Picture a histidine set in a helix, with isoleucine, methionine and leucine close by. It belongs to our target, a heme NO-binding domain-containing protein from Pseudomonadota.

Here is the target: MIGLIQKLLLDMARERAGDDAVMEIKRRTGLPPDFNYRIDTDYDNTEAQRLLDNACAVLGISQDQAFEHYARHFLNAARHSFPTFFNLSPTARGLLARQPAIHNMLASGLRDTAKRDAVNDKFAISDLPGEPLEVRYRSPNAWCGLYFALTREVGEHYGENIDIDITQCRARGDNECVFRLHFTPKAPPA

And here is our starting minibinder, 65 residues long: DDESFEDVIESILDFDGFMSFLIFAALIAYEENNDDDDEDYKDEQKFIKKLAKVFYKRFEKDFDQ

Computed backbone of the complex, before any changes:
């Protein structure tokens, strides 16, 4: 797992509960008190799960709640640091539908065609007119809840509700996750 | 090295396709908004610049629209 994710998880924990909470999360995870995740380094997925579990325990929140707080923190940072990112589309659906193009662009950096095909097979979006946006992915981390939280925060940015219908789930023994995204406008503020 | 860079790309793409998109956008924004002499930041900046070159080359036409 890329260290940007763990770095931002600890930043969220610090914002929510202060430095002492972050120090306790690091201690429980077996990390030195001055340890910093690097945004450009791949870290062990089992360690990432332990970090998340320890953050949840120290903060007194569920994993889904941690994903919600993380997603809000991340999207707020993205709005401040890269506001033009949201100019790629006037709608949440349009923005989320760009994921395959960006996934394929990143995958083209892999020289080995078999590796490129393998990563491209793990994620797909079907964007058919008049139908929900359908997302299919396979991930070794099983962090579908983080995907849901990030998706809903994109909806918040555009003033849209995103209802997620889970049709297949790896947590239920399916081979992959399949979900459908239904977009409805939020009521305008009074 | 190139093998290390490809391993990080695989790690990004293994996580989940939507996360890969948001992580990449955040990495570009992080590189543009950070101006620190921290040595850890300088090493991360090399990685960010490599990703930004790949992204800019592919994404340039979308920004020009």
């Amino acid at each position: 797992m890329i260290g940007l994710i763990q770095k931002l998880l600890l930043d969220m924990a610090r914002e929510r509960a202060g430095d002492d909470a972050v120090m306790e999360i690091k201690r429980r995870t077996g990390l030195p008190p001055d340890f910093n995740y690097r945004i450009d380094t791949d870290y062990d997925n089992t360690e990432a799960q332990r970090l998340l579990d320890n953050a949840c325990a120290v903060l007194g929140i569920s994993q889904d709640q941690a994903f919600e707080h993380y997603a809000r923190h991340f999207l707020n940072a993205a709005r401040h640091s890269f506001p033009t990112f949201f100019n790629l589309s006037p709608t949440a659906r349009g923005l989320l539908a760009r994921q395959p193009a960006i996934h394929n662009m990143l995958a083209s950096g892999l020289r080995d065609t078999a590796k490129r095909d393998a990563v491209n097979d793990k994620f797909a979006i079907s964007d058919l007119p008049g139908e929900p946006l359908e997302v299919r992915y396979r991930s070794p981390n099983a962090w579908c809840g983080l995907y849901f939280a990030l998706t809903r925060e994109v909806g918040e940015h555009y003033g849209e509700n995103i209802d997620i219908d889970i049709t297949q789930c790896r947590a239920r023994g399916d081979n992959e996750c399949v979900f459908r995204l239904h977009f409805t406008p939020k009521a305008p503020p009074a | 090295d190139d093998e290390s860079f490809e391993d990080v790309i695989e790690s990004i793409l293994d996580f989940d396709g939507f996360m890969s998109f948001l992580i990449f956008a955040a990495l570009i924004a992080y590189e543009e908004n950070n101006d620190d002499d921290d040595e850890d930041y300088k090493d991360e900046q090399k990685f960010i610049k490599k990703l930004a070159k790949v992204f800019y080359k592919r994404f340039e036409k979308d920004f020009d629209q």

That histidine is the target's His103; every change we discuss is in the binder. All structures and outcomes are predictions from modeled complexes, not measurements.

## Mutant 1

Predicted affinity following E6N+F21I+I23E+F47Q turns out lower than at the start. These changes span all three binder helices, but neither design settles convincingly on the target, so contacts cannot tell us why.

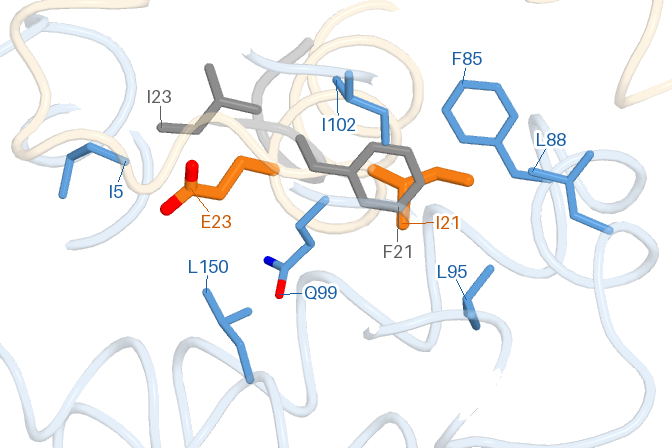
F21I and I23E near target Ile5, Phe85 and Ile102, with old side chains gray, new ones orange and target residues blue. Here and below, any dashes link polar atoms that lie close in one sampled model; the text goes by what most predictions agree on, which may be fewer bonds.

## Mutant 2

The F21S+E44I pair compromises predicted affinity. Helix 2 loses an aromatic ring and helix 3 a charge, again without a trustworthy placement to interpret.

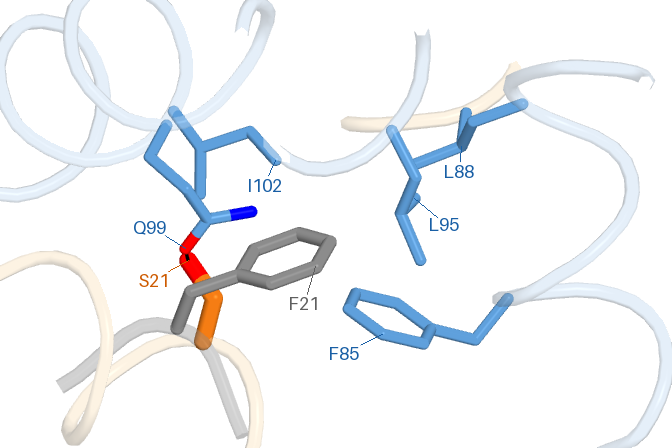
F21S near target Phe85, Leu88 and Ile102.

## Mutant 3

Honestly, S20M+F47R looks like a step backward in the predictions. Helix 2 gains a greasy side chain, helix 3 a positive charge, and the docking stays uncertain.

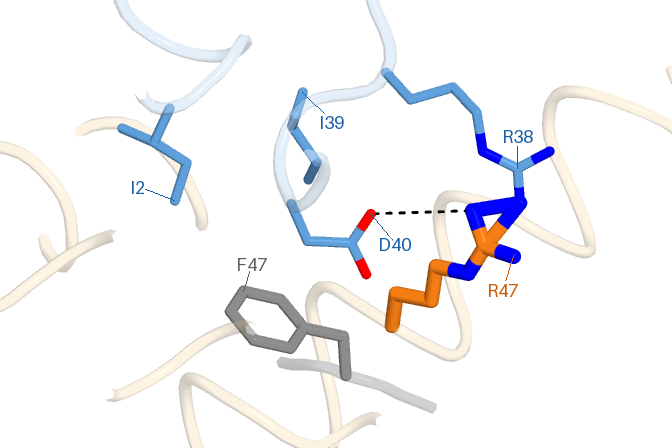
F47R near target Arg38, Ile39 and Asp40.

## Mutant 4

Computed affinity following I9L+S11N+M19L comes out lower. These are conservative swaps in helices 1 and 2, with no reliable contacts to explain the drop.

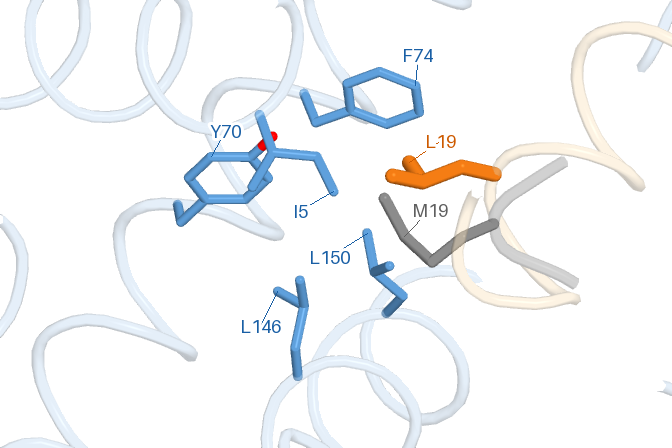
M19L near target Phe74, Leu146 and Leu150.

## Mutant 5

The D1G+F18L+F24L combination leaves predicted affinity about where it was. Trimming the first residue and two rings in helix 2 brings no definite binding mode, so we keep the starting design.

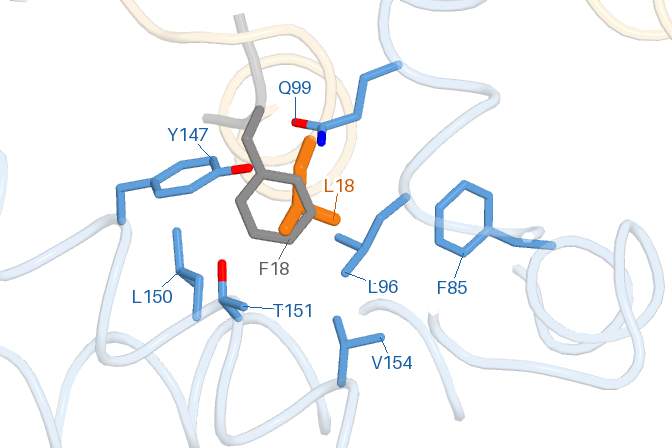
F18L near target Leu96, Gln99 and Leu150.

## Mutant 6

Frankly, L13F+F18A+L27I+E44K looks like a setback for modeled binding. Bulk shifts from helix 2 to helix 1 and a charge flips in helix 3, but the complex remains too uncertain to read.

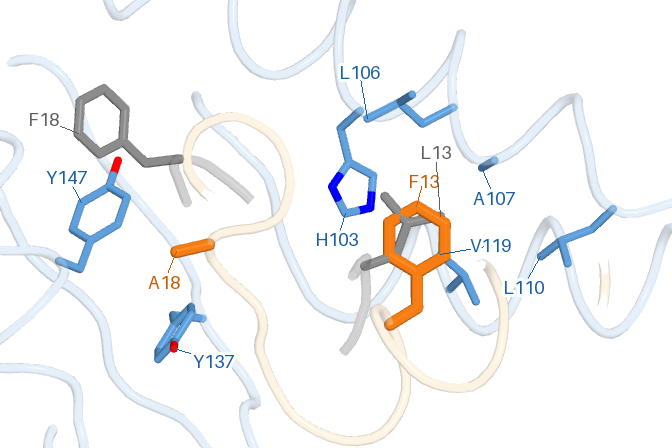
L13F and F18A near target His103, Leu106 and Tyr147.

## Mutant 7

Predicted affinity following G17P+L22A+A29E+D40E turns out far higher, and we have a credible complex. Binder Pro17 nestles against target Gln99, Ile102, His103 and Phe123, and Ala22 meets target Phe74. Binder Glu29 lies against target Ala77 and hydrogen-bonds to His80, while Glu40 finds no lasting partner.

Proline may stiffen the start of helix 2, and alanine may let it sit closer, though we cannot divide the credit. This becomes the best design so far.

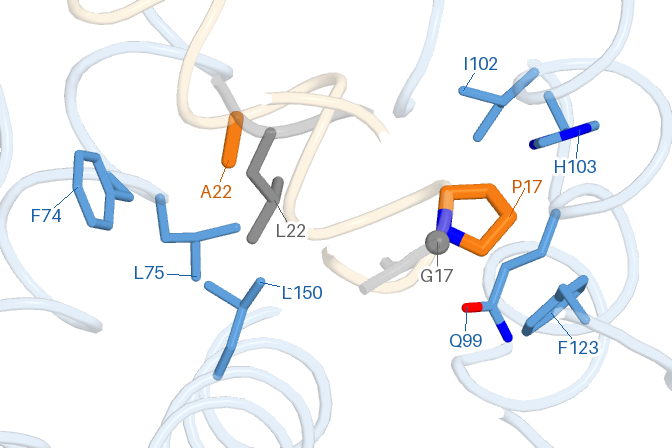
G17P and L22A near target Phe74, Gln99, His103 and Phe123.

## Mutant 8

The E29Y+I48Q+F63M combination sharply compromises predicted affinity, and the placement becomes unreliable. We give up the glutamate that bonded to target His80, the isoleucine against target Ile39, and the ring against target Phe85 and Leu88. Any of these could matter.

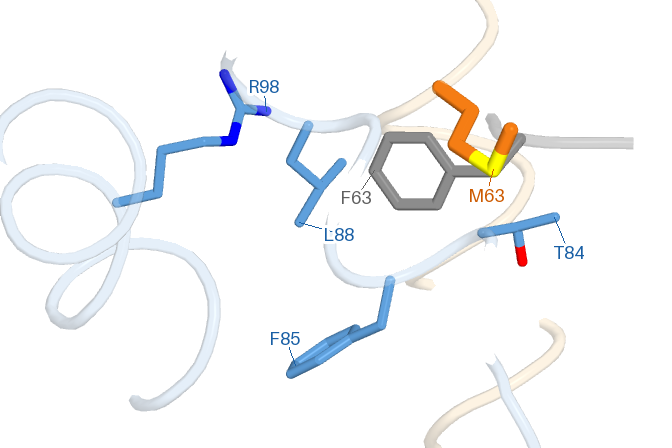
F63M near target Phe85 and Leu88.

## Mutant 9

Honestly, E6D+I23A looks like a big step backward in modeled binding, with no dependable docking left. Binder Glu6 reached target Leu110 and hydrogen-bonded to the Arg111 backbone; Ile23 touched target Ile5 and Phe74. The shorter replacements may simply fall short.

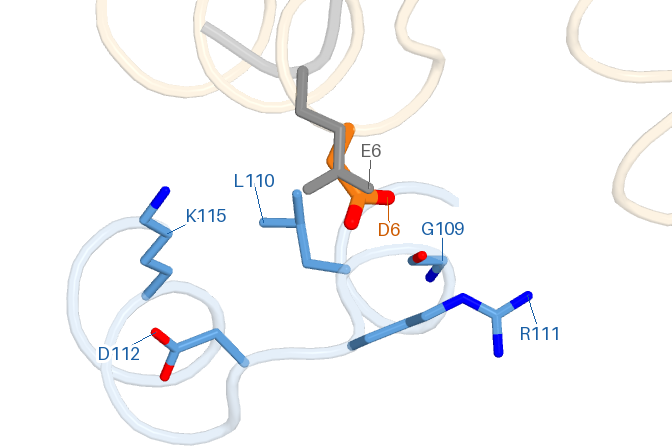
E6D near target Leu110 and Arg111.

## Mutant 10

Computed affinity following D16R+A22S+F55I+F59Y is far lower, and the binder's position becomes uncertain. Arginine may crowd the spot Asp16 held beside target Phe123, Tyr137 and Tyr147. Positions 22 and 59 bring hydroxyls to greasy surfaces, at target Phe74 and Phe82 respectively, and position 55 loses its ring against target Met105 and Leu106.

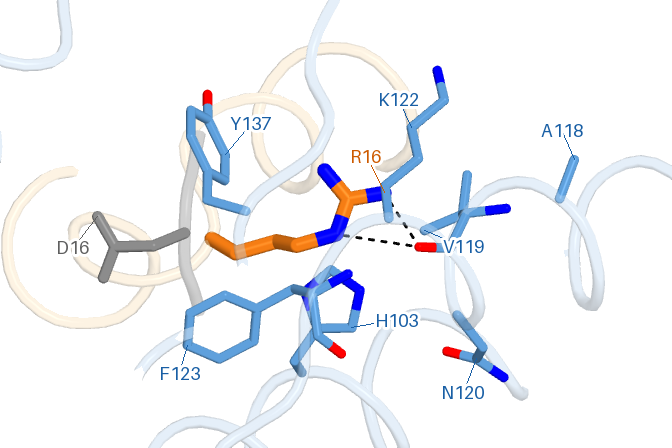
D16R near target His103, Phe123 and Tyr137.

## Mutant 11

The P17R+A22T pair severely weakens predicted binding and leaves the arrangement unresolved. A long, charged arginine replaces the compact proline beside target His103, and a branched threonine replaces the alanine against target Phe74. Both spots may be too tight for that.

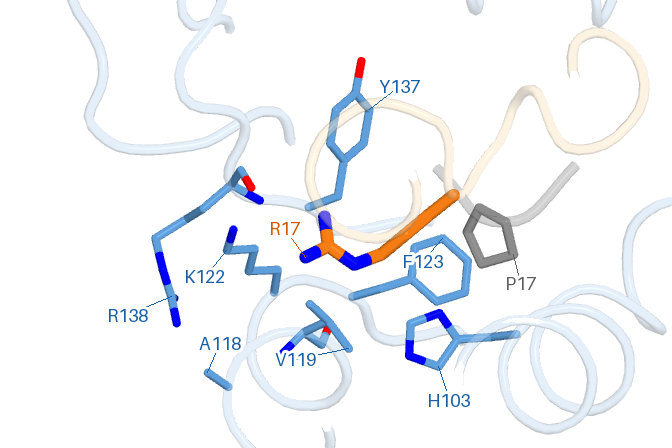
P17R, laid onto the earlier design's pose, near target His103, Phe123 and Tyr137.

## Mutant 12

Honestly, D16S+F24L+F47M looks like a major improvement in the predictions. Binder Ser16 keeps target Tyr137 and Tyr147 but lets go of Phe123. Leu24 only grazes target Leu106, where phenylalanine met Phe82, and Met47 inherits the contact with target Asp40. Elsewhere, binder Phe18 gains a backbone hydrogen bond to target Gln99.

Removing a charge from aromatic surroundings plausibly helps, although no mutant tests that alone. We carry all three changes forward.

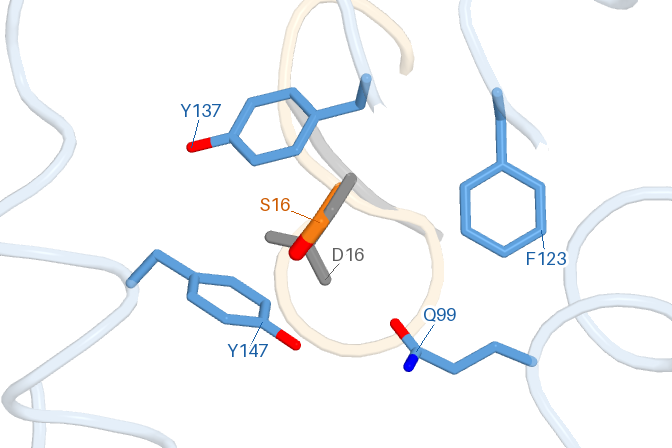
D16S near target Phe123, Tyr137 and Tyr147.

## Mutant 13

Predicted affinity following F18L+M19V turns out higher. Binder Phe18 reached widely, to target Phe85, Leu95, Leu96 and Val154 among others; leucine keeps just Gln99, backbone bond included, and Leu150. Val19 trades target Phe74 for Tyr147, retaining Leu146 and Leu150. Farther off, binder Glu40 gains a salt bridge to target Arg38.

Perhaps smaller side chains seat the helix more comfortably. F18L also appeared in mutant 5 without a gain, so context may matter. This is now the best design so far.

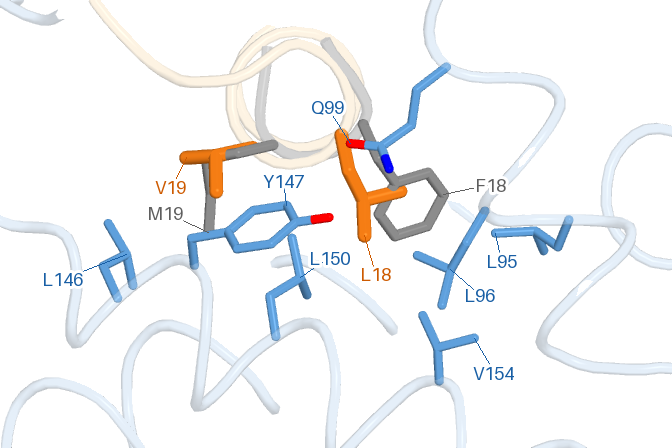
F18L and M19V near target Gln99, Leu146, Tyr147 and Leu150.

## Mutant 14

The E10L+L18V+E32L+F63D combination badly compromises computed affinity, and we can no longer place the binder. Aspartate puts a charge where Phe63 met target Leu88, Ala101, Ile102 and Met105, a likely penalty. But the side chain facing target Leu150 also shortens, and we lose glutamates that touched target Leu110 and brushed His80.

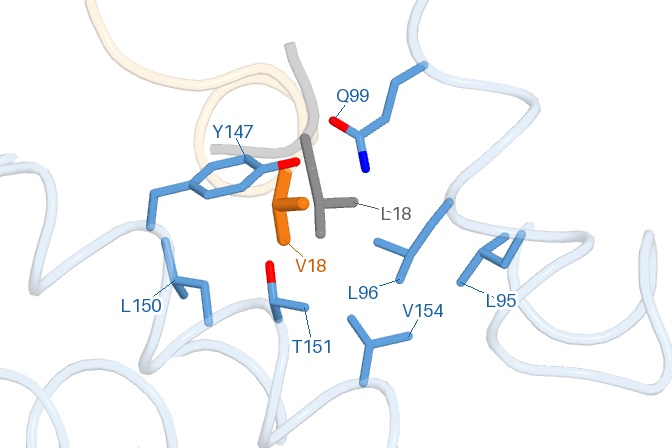
L18V near target Gln99 and Leu150.

## Mutant 15

Frankly, I9L+S11A looks like a large step backward in predicted binding. Binder Leu9 touches target Gly109 and Leu110, just as isoleucine did. Ala11 still meets target Asp42 but cannot make serine's hydrogen bonds to that residue and the Ile2 backbone, which may explain part of the loss.

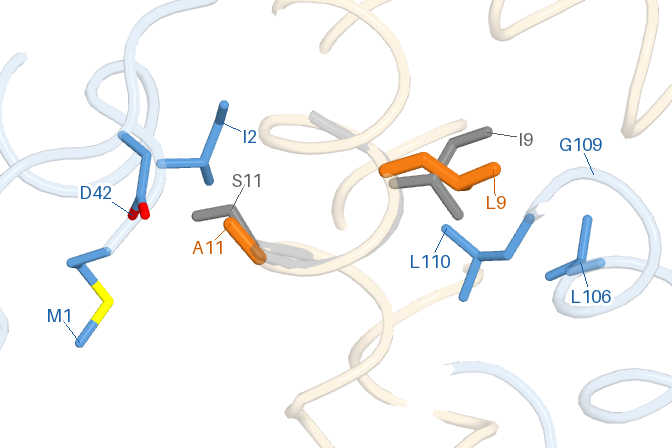
I9L and S11A near target Ile2, Asp42 and Leu110.

## Mutant 16

Modeled affinity following I9L+V19E+V54I turns out far lower. Binder Glu19 gains a hydrogen bond to target Tyr137, but sets a charge among valine's old partners, Leu146, Tyr147 and Leu150, probably at a cost. Position 54 stays off the interface. Leu9 keeps its neighbors, yet both I9L mutants here and just before lose binder Phe21's contact with target Met105, so it is suspect too.

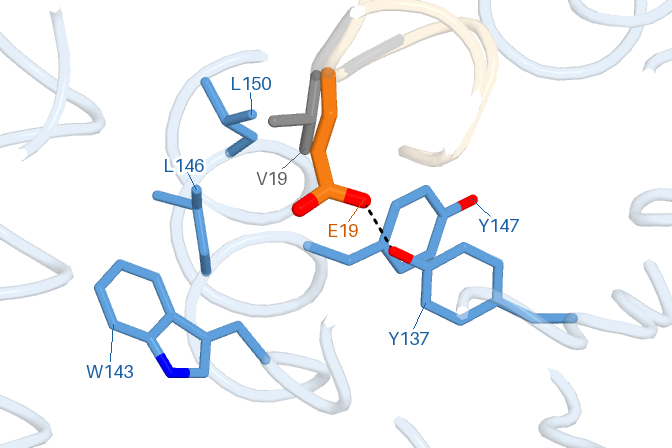
V19E near target Tyr137, Leu146 and Leu150.

## Mutant 17

The E6Q+S11A pair reduces predicted affinity. Binder Gln6 keeps target Leu110 and Arg111 and adds hydrogen bonds to the backbone of Gly109 and Arg111. Ala11 again forfeits serine's bonds, and the salt bridge to target Arg38 disappears. Two losses with S11A suggest the hydroxyl matters, without isolating it.

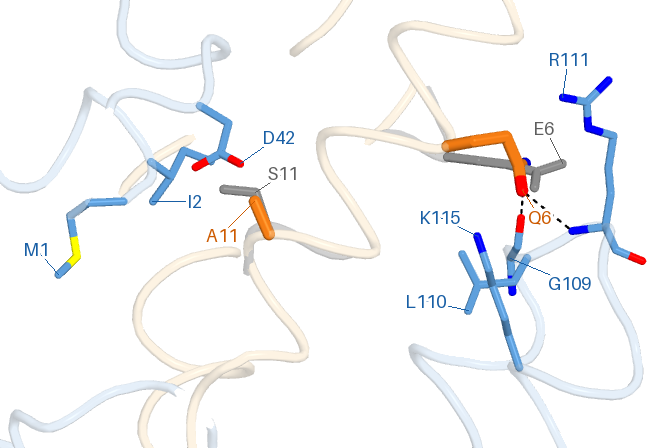
E6Q and S11A near target Ile2, Asp42 and Arg111.

## What the target wants

The overall best is mutant 13, carrying D16S+G17P+F18L+M19V+L22A+F24L+A29E+D40E+F47M. Its modeled interface is confident, and its predicted binding far exceeds the start's.

Here is its sequence: DDESFEDVIESILDFSPLVSFAILAALIEYEENNDDDDEEYKDEQKMIKKLAKVFYKRFEKDFDQ

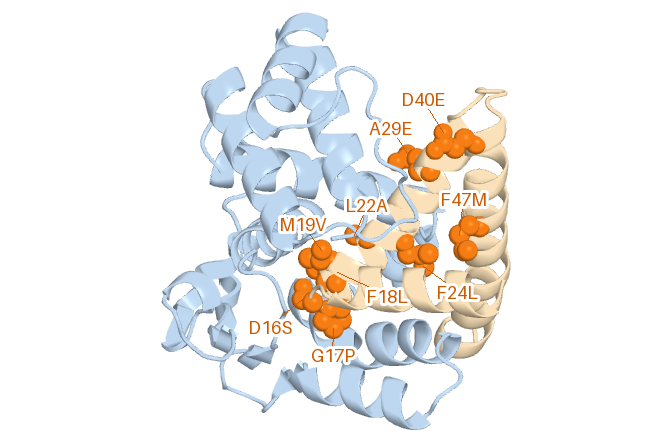
The final complex, with the target pale blue, the binder pale orange, and side chains that differ from the start as orange spheres.

Remembering that the changes came in groups, the predictions favor compact residues leading into binder helix 2: a neutral serine at 16 beside target Tyr137, proline at 17 against His103, and modest hydrophobes at 18 and 19 against Leu150. Target Phe74 is best met by alanine at 22 and isoleucine at 23.

They favor binder phenylalanines at 21, 55, 59 and 63, covering the greasy surface around target Phe82, Phe85, Ile102 and Met105. Toward the edges, they favor isoleucine at 9 against target Leu110, a hydroxyl at 11 for target Asp42, and acids at 2 and 40 for target Arg111 and Arg38.

And they argue against arginine at binder positions 16 or 17, anything bigger than alanine at 22, and acids on the hydrophobic contacts at 19 and 63.